The nanobody covers a patch of a class IV adenylate cyclase from Thermoprotei where one face of a helix lies beside several strands and a short loop. The surface mixes hydrophobic side chains with charged and polar ones. Every structure and binding effect described here is computed, and none has been measured.

Target sequence: MKEREIKFRLVGKESYMKLKEWLSKECSLKSEVLEIDDYFQHPCRDFGLTDEALRLRRDERKDQVKIYLTYKGPRETSYMKVREEINIELASSKWHDEMMKILLEKLGFKHIATIEKQRIEYDCKSYTASLDIVKDLGLFVEFELKPEANPSELFGDIEKILDQNVELELVEQTYLELLLSGIRN

Starting nanobody: QVQLQESGGGLVQAGGSLRLSCTASGRTSRIYEMGWFRQAPGKEREFVATVILSVDTTDYADSVKGRFTISRDNAKNTVYLQMNSLKPEDTAVYYCAASSSFITNDPNEFDYWGQGTQVTVSS

In silico complex, binder last:
């Protein structure tokens, strides 16, 4: 399973609001979530050097909580970020994410960061768009291509978005990398 | 349930300054945005300034840009409005507002409101 995505920083609340309006008209609202992501370092492999990640995600929705354990493999060099992803949904009782955290720590993994974001997801035919307010980091959008989708619609839509005077800055770093470097909004 | 308490209003001469404060109490963990709105007699409530709490991103009405500054103190759950170079047309009741929903400038989308504090600017 390979993730193909592109991330931009949104410059200011005005660009966020313009993009939200555009996505609301051109795409379908999929979800609104509060995501709390805990990242863990392997006890013997330096994930910073190997370009791997292990994430425990808590997605809080209005009526439910979803919990995921996710492994991300090294990024491949291409015109979009491409990496292997193994995603496992856990039982959604409120103590299972805490138990998983304890289990990882007993196995020698170390908690290195928590990333909290408010996320609005949109279904946009060939891609999904995630409009993010990331605590301490700023305002962002991530576009992820659906499996086997051609990127031409996405890049065309990005041009249309830019024509609406939405200010986007390409971000090559993951949110984890931004947080660990101390880069702020 | 969130309660908002404003302070700092008063009478000031044109060209002067005032600093408003608003302290949030209660279940504040789901408050994502706070801001200031104002209402002059006979007019509708209008947007003045907002701050997105998790990222400190601010927004201002055009009529106050460069004169007003919104800021906050997370340790005290307090938001401030520094109002400089005040004009008689800034005379209004100023309301603190908070939203537990996602980001907006629409006063109808703010969930919690303070009682308001009068600001009067004399010429």
């Amino acid at each position: 399973m390979k993730e193909r995505e592109i991330k931009f920083r949104l410059v200011g609340k005005e660009s966020y609001m313009k993009l939200k309006e555009w996505l609301s008209k051109e795409c379908s609202l999929k979800s609104e979530v509060l995501e709390i992501d805990d990242y863990f370092q392997h006890p013997c492999r330096d994930f910073g050097l190997t370009d791997e990640a292990l994430r425990l995600r808590r997605d809080e929705r209005k009526d439910q909580v979803k919990i995921y354990l996710t492994y991300k493999g090294p990024r491949e060099t291409s015109y979009m970020k491409v990496r292997e992803e193994i995603n496992i949904e856990l039982a959604s009782s409120k103590w299972h994410d805490e138990m998983m955290k304890i289990l990882l720590e007993k196995l020698g993994f170390k908690h290195i960061a928590t990333i909290e974001k408010q996320r609005i997801e949109y279904d946009c035919k060939s891609y999904t768009a995630s409009l993010d307010i990331v605590k301490d980091l700023g305002l962002f959008v991530e576009f992820e291509l659906k499996p086997e989708a051609n990127p031409s619609e996405l890049f065309g839509d990005i041009e249309k978005i830019l024509d609406q005077n939405v200010e986007l800055e390409l971000v090559e770093q993951t949110y984890l990398e931004l947080l660990l470097s101390g880069i702020r909004n | 349930q969130v309660q908002l308490q404003e302070s700092g209003g008063g009478l000031v001469q044109a060209g002067g300054s005032l600093r408003l404060s608003c302290t949030a109490s209660g279940r504040t963990s789901r408050i994502y945005e706070m801001g200031w709105f104002r209402q002059a007699p006979g007019k509708e409530r209008e947007f003045v300034a907002t701050v997105i709490l998790s990222v400190d991103t601010t927004d201002y009405a055009d009529s106050v840009k460069g004169r007003f500054t919104i800021s906050r103190d997370n340790a005290k759950n307090t938001v401030y409005l520094q109002m400089n170079s005040l004009k008689p047309e800034d005379t209004a009741v100023y309301y603190c507002a908070a939203s537990s929903s996602f980001i907006t400038n629409d006063p109808n989308e703010f969930d919690y409101w303070g009682q308001g504090t009068q600001v009067t600017v004399s010429s």

Numbering is sequential along each chain, with no antibody scheme applied. At the outset, the target's helical Lys13 forms a salt bridge with binder Glu33 and hydrogen bonds with binder Thr50, Asn105 and the backbone of Thr104. CDR2 lies along target Ile133, Lys135, Asp136 and Gly138, while CDR3 reaches target Tyr16 and Glu32. Each step modifies the template, meaning the best design so far, and is compared with it.

Entry for the Y32F+V55Y+D56N variant. Predicted verdict: severely impaired binder. In the template, CDR1 Tyr32 rests on target Gln118, CDR2 Val55 sits against target Ile133 and Gly138, and neighbouring Asp56 has no stable partner. The variant yields no reliable model of the complex. A tyrosine ring may be too bulky for the space at 55, but the three replacements cannot be separated. None is kept.

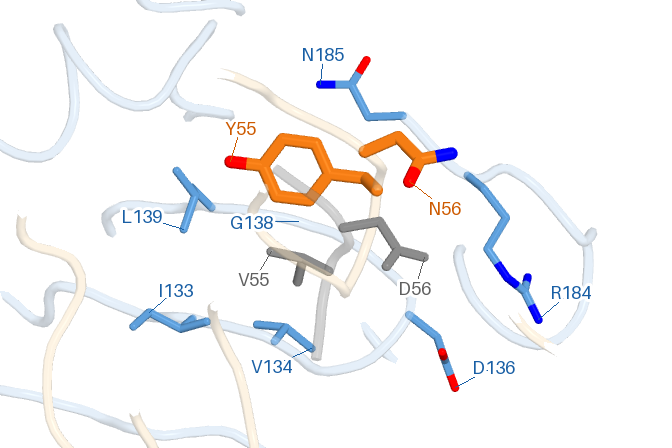
V55Y and D56N near target Ile133, Asp136 and Gly138, with old side chains in gray, new ones in orange and target residues in blue. These views use one predicted model apiece and draw its polar contacts as dashes; the text goes by what most predictions agree on, which may be fewer bonds.

With T57V+F102W+I103V, the binder is predicted to hold the target more firmly. In CDR2, Thr57 lay against target Lys13, whereas Val57, with a methyl in place of the hydroxyl, meets target Leu139. In CDR3, Trp102 keeps the phenylalanine's contact with target Glu32 and extends to Ile120. Val103 stays on target Lys13 and Tyr16, exchanging Ile133 for Met17. Better hydrophobic packing is a plausible cause, though this step credits no single replacement. All three enter the template.

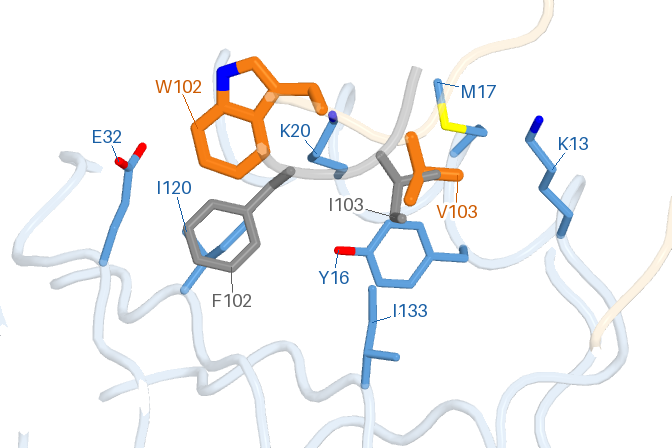
I103V and F102W with target Lys13, Tyr16, Met17, Glu32, Ile120 and Ile133.

The predicted affinity of S54V+V55I+N105R, set against the template, comes out far behind. Binder Ser54 had lain against target Lys135, its backbone hydrogen-bonded to that of Asp136. Val55 had met target Ile133 and Gly138, and CDR3 Asn105 had hydrogen-bonded to target Lys13. No dependable binding arrangement emerges for the variant. Crowding at the CDR2 tip or a positive arginine beside the lysine could be responsible. The template stands.

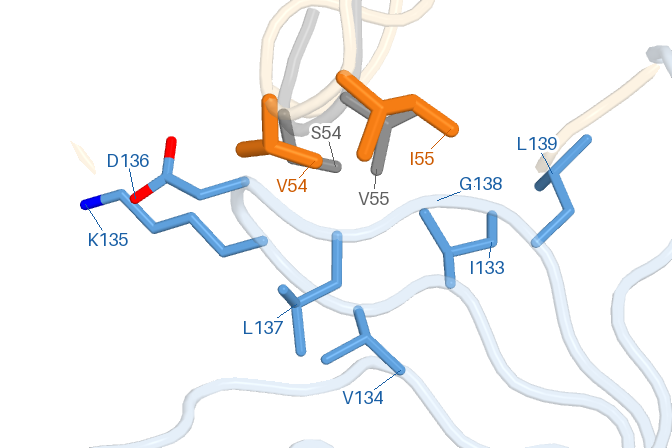
V55I and S54V beside the target segment from Ile133 to Leu139.

Entry for S101A. Predicted verdict: improved binder. Neither serine nor alanine at this CDR3 position makes a lasting contact with the target, so the contacts do not explain the gain. Removing the hydroxyl might influence how the loop presents adjacent Trp102. Ala101 is carried forward, and in this template Trp102 lies against target Glu32, Val33 and Gln118.

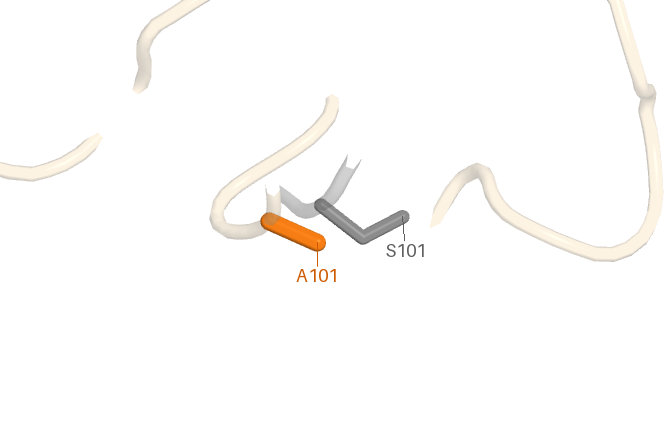
S101A, with no target residue close enough to be drawn.

With V55N, the modelled binder holds the target less firmly. Asn55 hydrogen-bonds to the backbone of target Val134 and Gly138 and presses against Asp136 and Gly138, but gives up the valine's contact with Ile133. Binder Ile52 and Val57 also come away from target Lys13. The new hydrogen bonds apparently fail to repay the lost nonpolar fit and the cost of stripping water from an amide. Val55 stays.

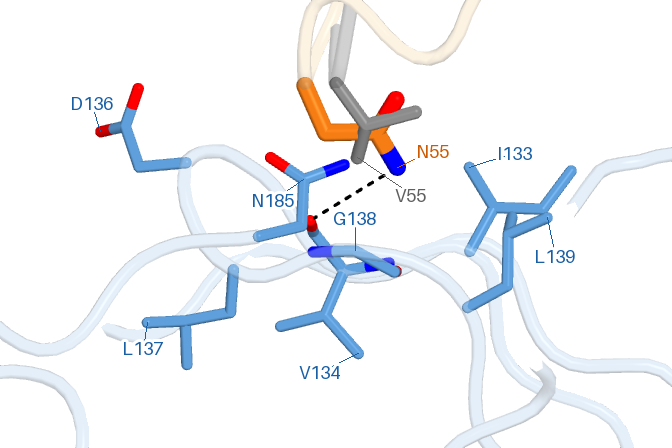
V55N near target Ile133, Val134, Asp136 and Gly138.

The computed affinity of E33N comes out behind the template's. Glu33 in CDR1 pairs its negative charge with target Lys13, while the shorter, neutral asparagine only grazes that lysine. The missing salt bridge is the likely cause, and Glu33 is retained.

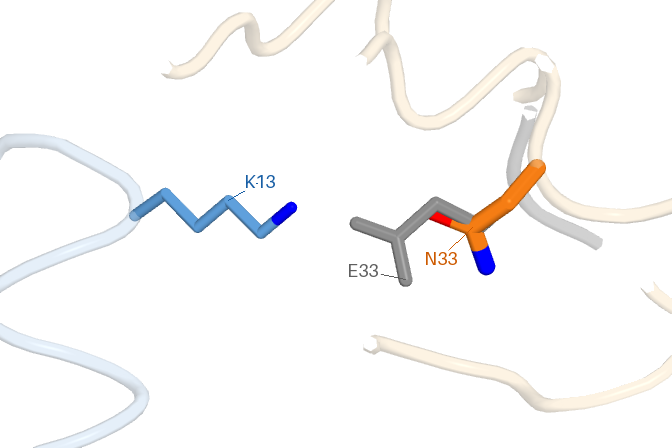
E33N facing target Lys13.

Entry for Y32L. Predicted verdict: roughly equivalent binder. Leucine rests on target Gln118 as the tyrosine does, suggesting that this CDR1 contact needs no aromatic ring. Elsewhere, binder Trp102 leaves target Glu32 and Gln118 for Lys20, and binder Ile52 loses target Lys13. The rearrangement brings no net advantage, so the template keeps Tyr32.

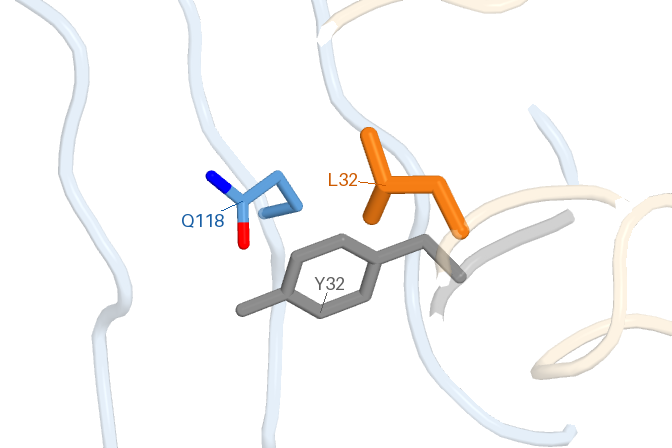
Y32L against target Gln118.

With E33D+D59Y+W102S, the binder is expected to hold the target less firmly. Binder Asp33 preserves the salt bridge to target Lys13, and Tyr59 in CDR2 lies against that lysine as Asp59 did. Ser102 merely brushes target Lys20, abandoning the tryptophan's patch on Glu32, Val33 and Gln118, while binder Asn105 picks up target Met17. Losing the large ring is the most visible change, but the other replacements may contribute. The set is dropped.

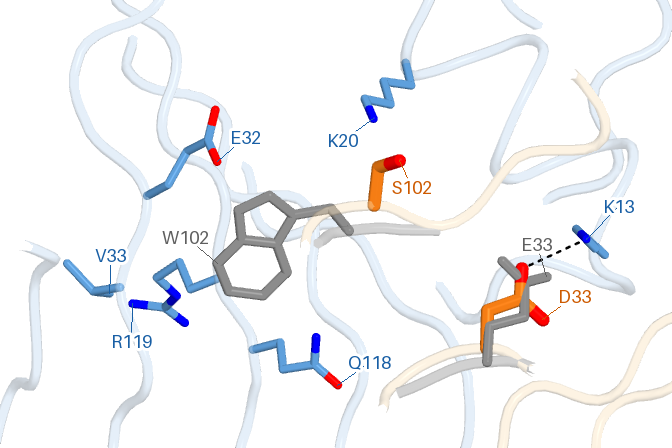
W102S and E33D with target Lys13, Lys20, Glu32, Val33 and Gln118.

The predicted affinity of R30L comes out behind. Arg30 in CDR1 formed a salt bridge with target Glu60 in the starting design, but it has no persistent partner in the present template, and neither does leucine. Direct contacts therefore leave the loss unexplained. A longer-range attraction, or the benefit of a polar residue facing water, may matter. Arg30 remains.

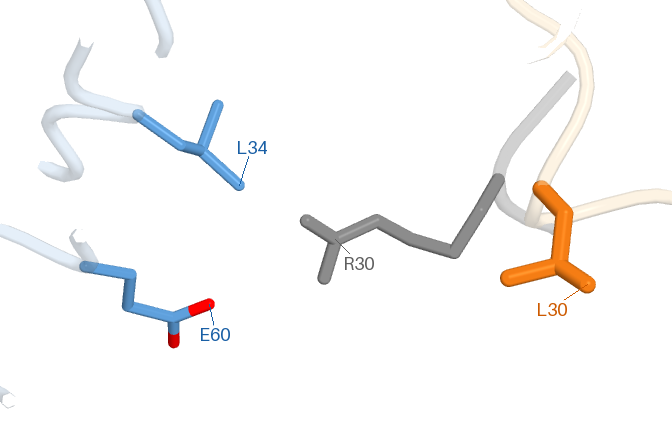
R30L near target Leu34 and Glu60.

Entry for Y32G+V57A+T58Y. Predicted verdict: impaired binder. Binder Gly32 has no side chain to rest on target Gln118, and Ala57 scarcely reaches target Lys13 and Leu139, both of which the valine covered. In CDR2, Tyr58 skims Lys13 where threonine had no regular contact. Binder Val55 gains target Leu139, and framework Lys65 gains a salt bridge with target Glu14. These additions seem not to offset the trimmed side chains, although individual effects are unresolved. Nothing is carried forward.

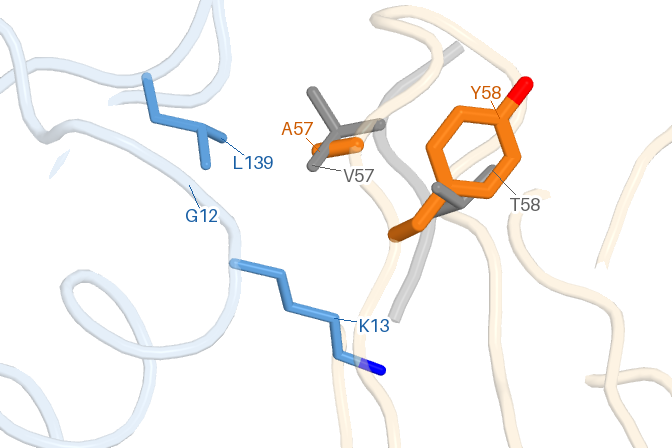
V57A and T58Y near target Gly12, Lys13 and Leu139.

With W102F, the binder is predicted to hold the target less firmly. Phenylalanine settles against Lys20 on the target helix instead of covering strand residues Glu32, Val33 and Gln118, and binder Ile52 loses target Lys13. This isolated reversal supports a contribution from the earlier F102W, probably because the broader indole spans strand surface that a single ring cannot. Trp102 stays.

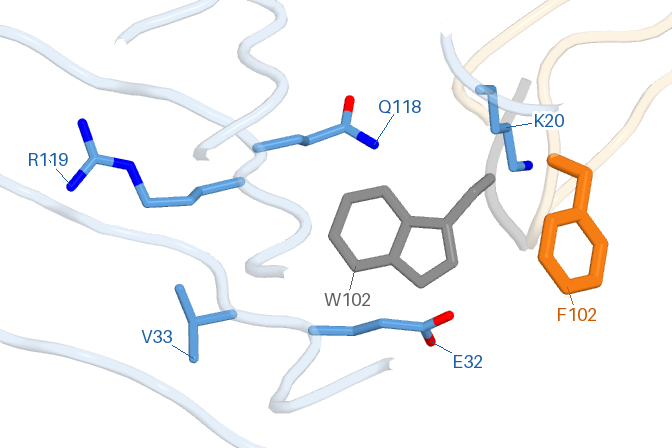
W102F among target Lys20, Glu32, Val33, Gln118 and Arg119.

The modelled affinity of V57T comes out behind the template's. Threonine still touches target Lys13 but no longer meets Leu139. Since the two side chains are nearly the same shape, this reversal points to polarity: a methyl presumably suits the neighbouring leucine better than a hydroxyl does. Val57 is kept.

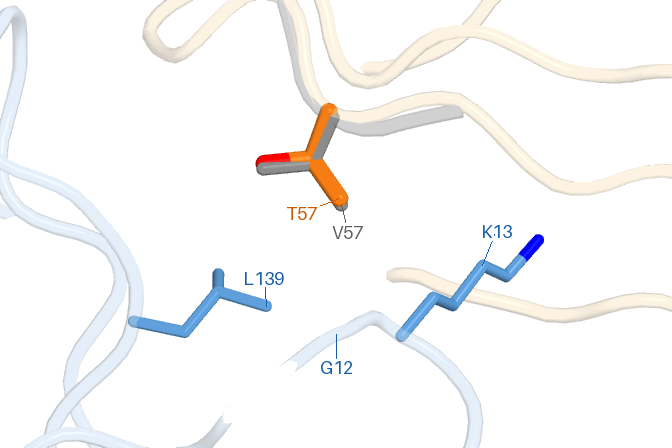
V57T beside target Gly12, Lys13 and Leu139.

Entry for S29D+I31V+T104S. Predicted verdict: about equivalent binder. CDR1 positions 29 and 31 have no consistent target contact before or after. In CDR3, Ser104 keeps the threonine's hydrogen bond to target Lys13, which is reasonable for a bond made through the backbone. Binder Val103 loses a contact with target Ile133 that it has in this template. Opposing effects could be cancelling, and the template is unchanged.

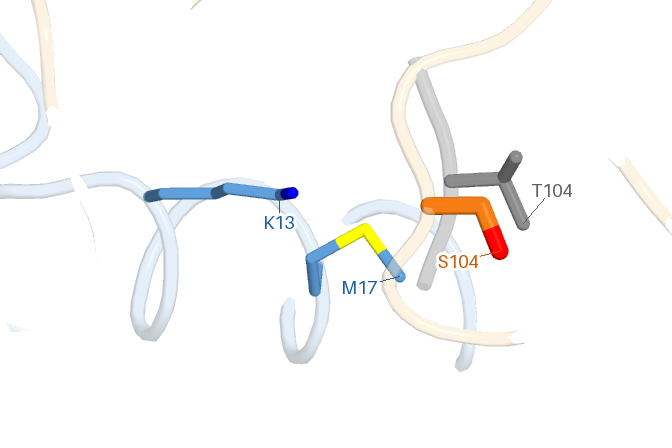
T104S near target Lys13 and Met17.

With Y32F+T50N+W102P, the binder is predicted to hold the target far less firmly. The replacements alter binder Tyr32 on target Gln118, CDR2 Thr50 with its hydrogen bond to target Lys13, and Trp102 on the target strands. The variant cannot be placed on the target with confidence. Proline removes the indole and restricts the CDR3 backbone, making it a plausible but unproven culprit. All three are discarded.

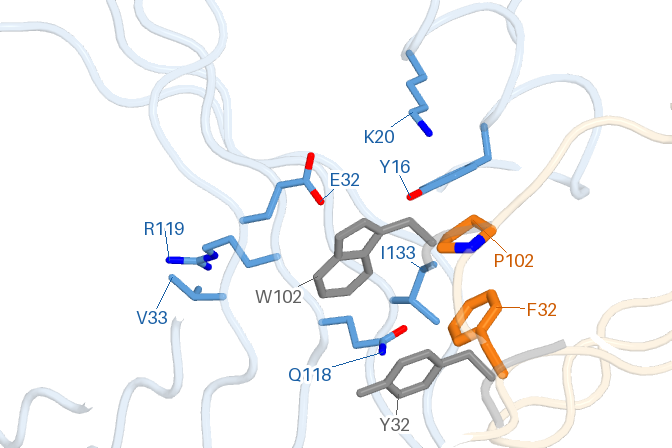
W102P and Y32F near target Tyr16, Lys20, Glu32, Val33 and Gln118.

The computed affinity of V55L comes out far behind. Leucine contacts target Asp136, Gly138 and Leu139, but not Ile133. Binder Ile52 loses target Lys13, and binder Val57 loses both Lys13 and Leu139. The longer side chain seems to lever CDR2 out of position. Asparagine, which branches at the same carbon, also disturbed these neighbours, so shape appears to matter here beyond hydrophobicity. Val55 remains.

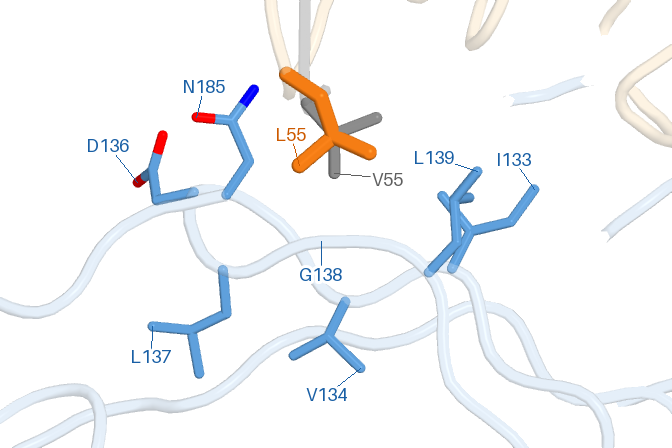
V55L against the target segment that includes Ile133, Asp136, Gly138 and Leu139.

Entry for T104E. Predicted verdict: impaired binder. Binder Glu104 retains the backbone hydrogen bond to target Lys13 and adds a salt bridge to target Lys20, so the contacts alone do not account for the decline. An exposed ion pair may return too little to pay for partly desolvating and immobilising a long, charged side chain. Thr104 stays.

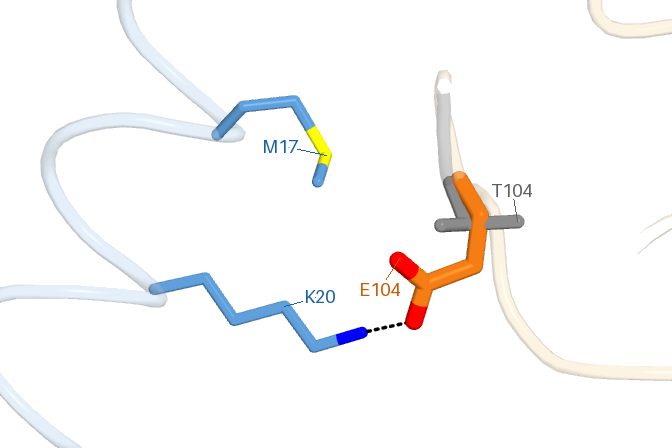
T104E near target Met17 and Lys20.

With S29D, the binder is predicted to hold the target more firmly. Neither side chain at this CDR1 position engages the target steadily. In CDR3, Asn105 gives up its hydrogen bond to target Lys13 and settles against Met17, but that exchange offers no clear explanation. The same replacement brought no gain alongside I31V+T104S, which may have masked an indirect benefit. Asp29 joins the template.

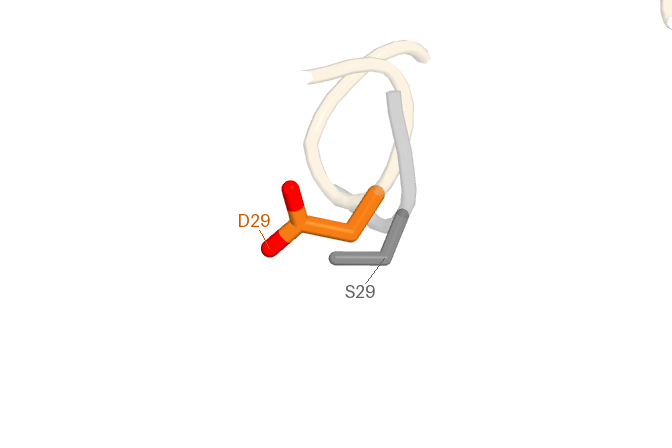
S29D, with no target residue near enough to be shown.

The best design overall carries S29D+T57V+S101A+F102W+I103V. Its predicted binding is far better than that of the starting nanobody, and its interface is modelled with confidence.

Final nanobody: QVQLQESGGGLVQAGGSLRLSCTASGRTDRIYEMGWFRQAPGKEREFVATVILSVDVTDYADSVKGRFTISRDNAKNTVYLQMNSLKPEDTAVYYCAASSAWVTNDPNEFDYWGQGTQVTVSS

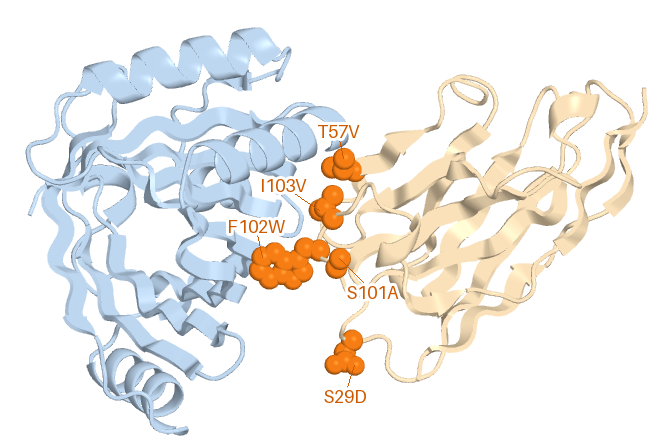
The whole final complex, with the target in pale blue, the binder in pale orange and side chains that differ from the start as orange spheres.

The predictions favor a binder organised around target Lys13, with an acidic side chain at binder position 33. In the final model, binder Thr50 and the backbone of Thr104 hydrogen-bond to this lysine, while Ile52, Val57, Asp59 and Val103 enclose it. In CDR2, they favor compact valine at 55 against target Ile133 and Gly138, and nonpolar valine at 57 against target Leu139, with Ser54 pairing its backbone with target Asp136.

In CDR3, they favor tryptophan at 102, spread across target Glu32, Val33 and Gln118 to Ile120. Binder Val103 fits against target Tyr16, Met17 and Ile133, though its own contribution is never isolated. Binder position 32 accepts tyrosine or leucine on target Gln118. Asp29, Arg30 and Ala101 are preferred in the binder for reasons that direct contacts do not reveal.

The predictions argue against neutralising binder position 33, placing leucine or asparagine at 55, making 57 polar, shrinking 102, or introducing glutamate at 104. On this surface, an added hydrogen bond or salt bridge does not by itself improve modelled binding, and close nonpolar fit around an intact Lys13 charge pair appears to count for more.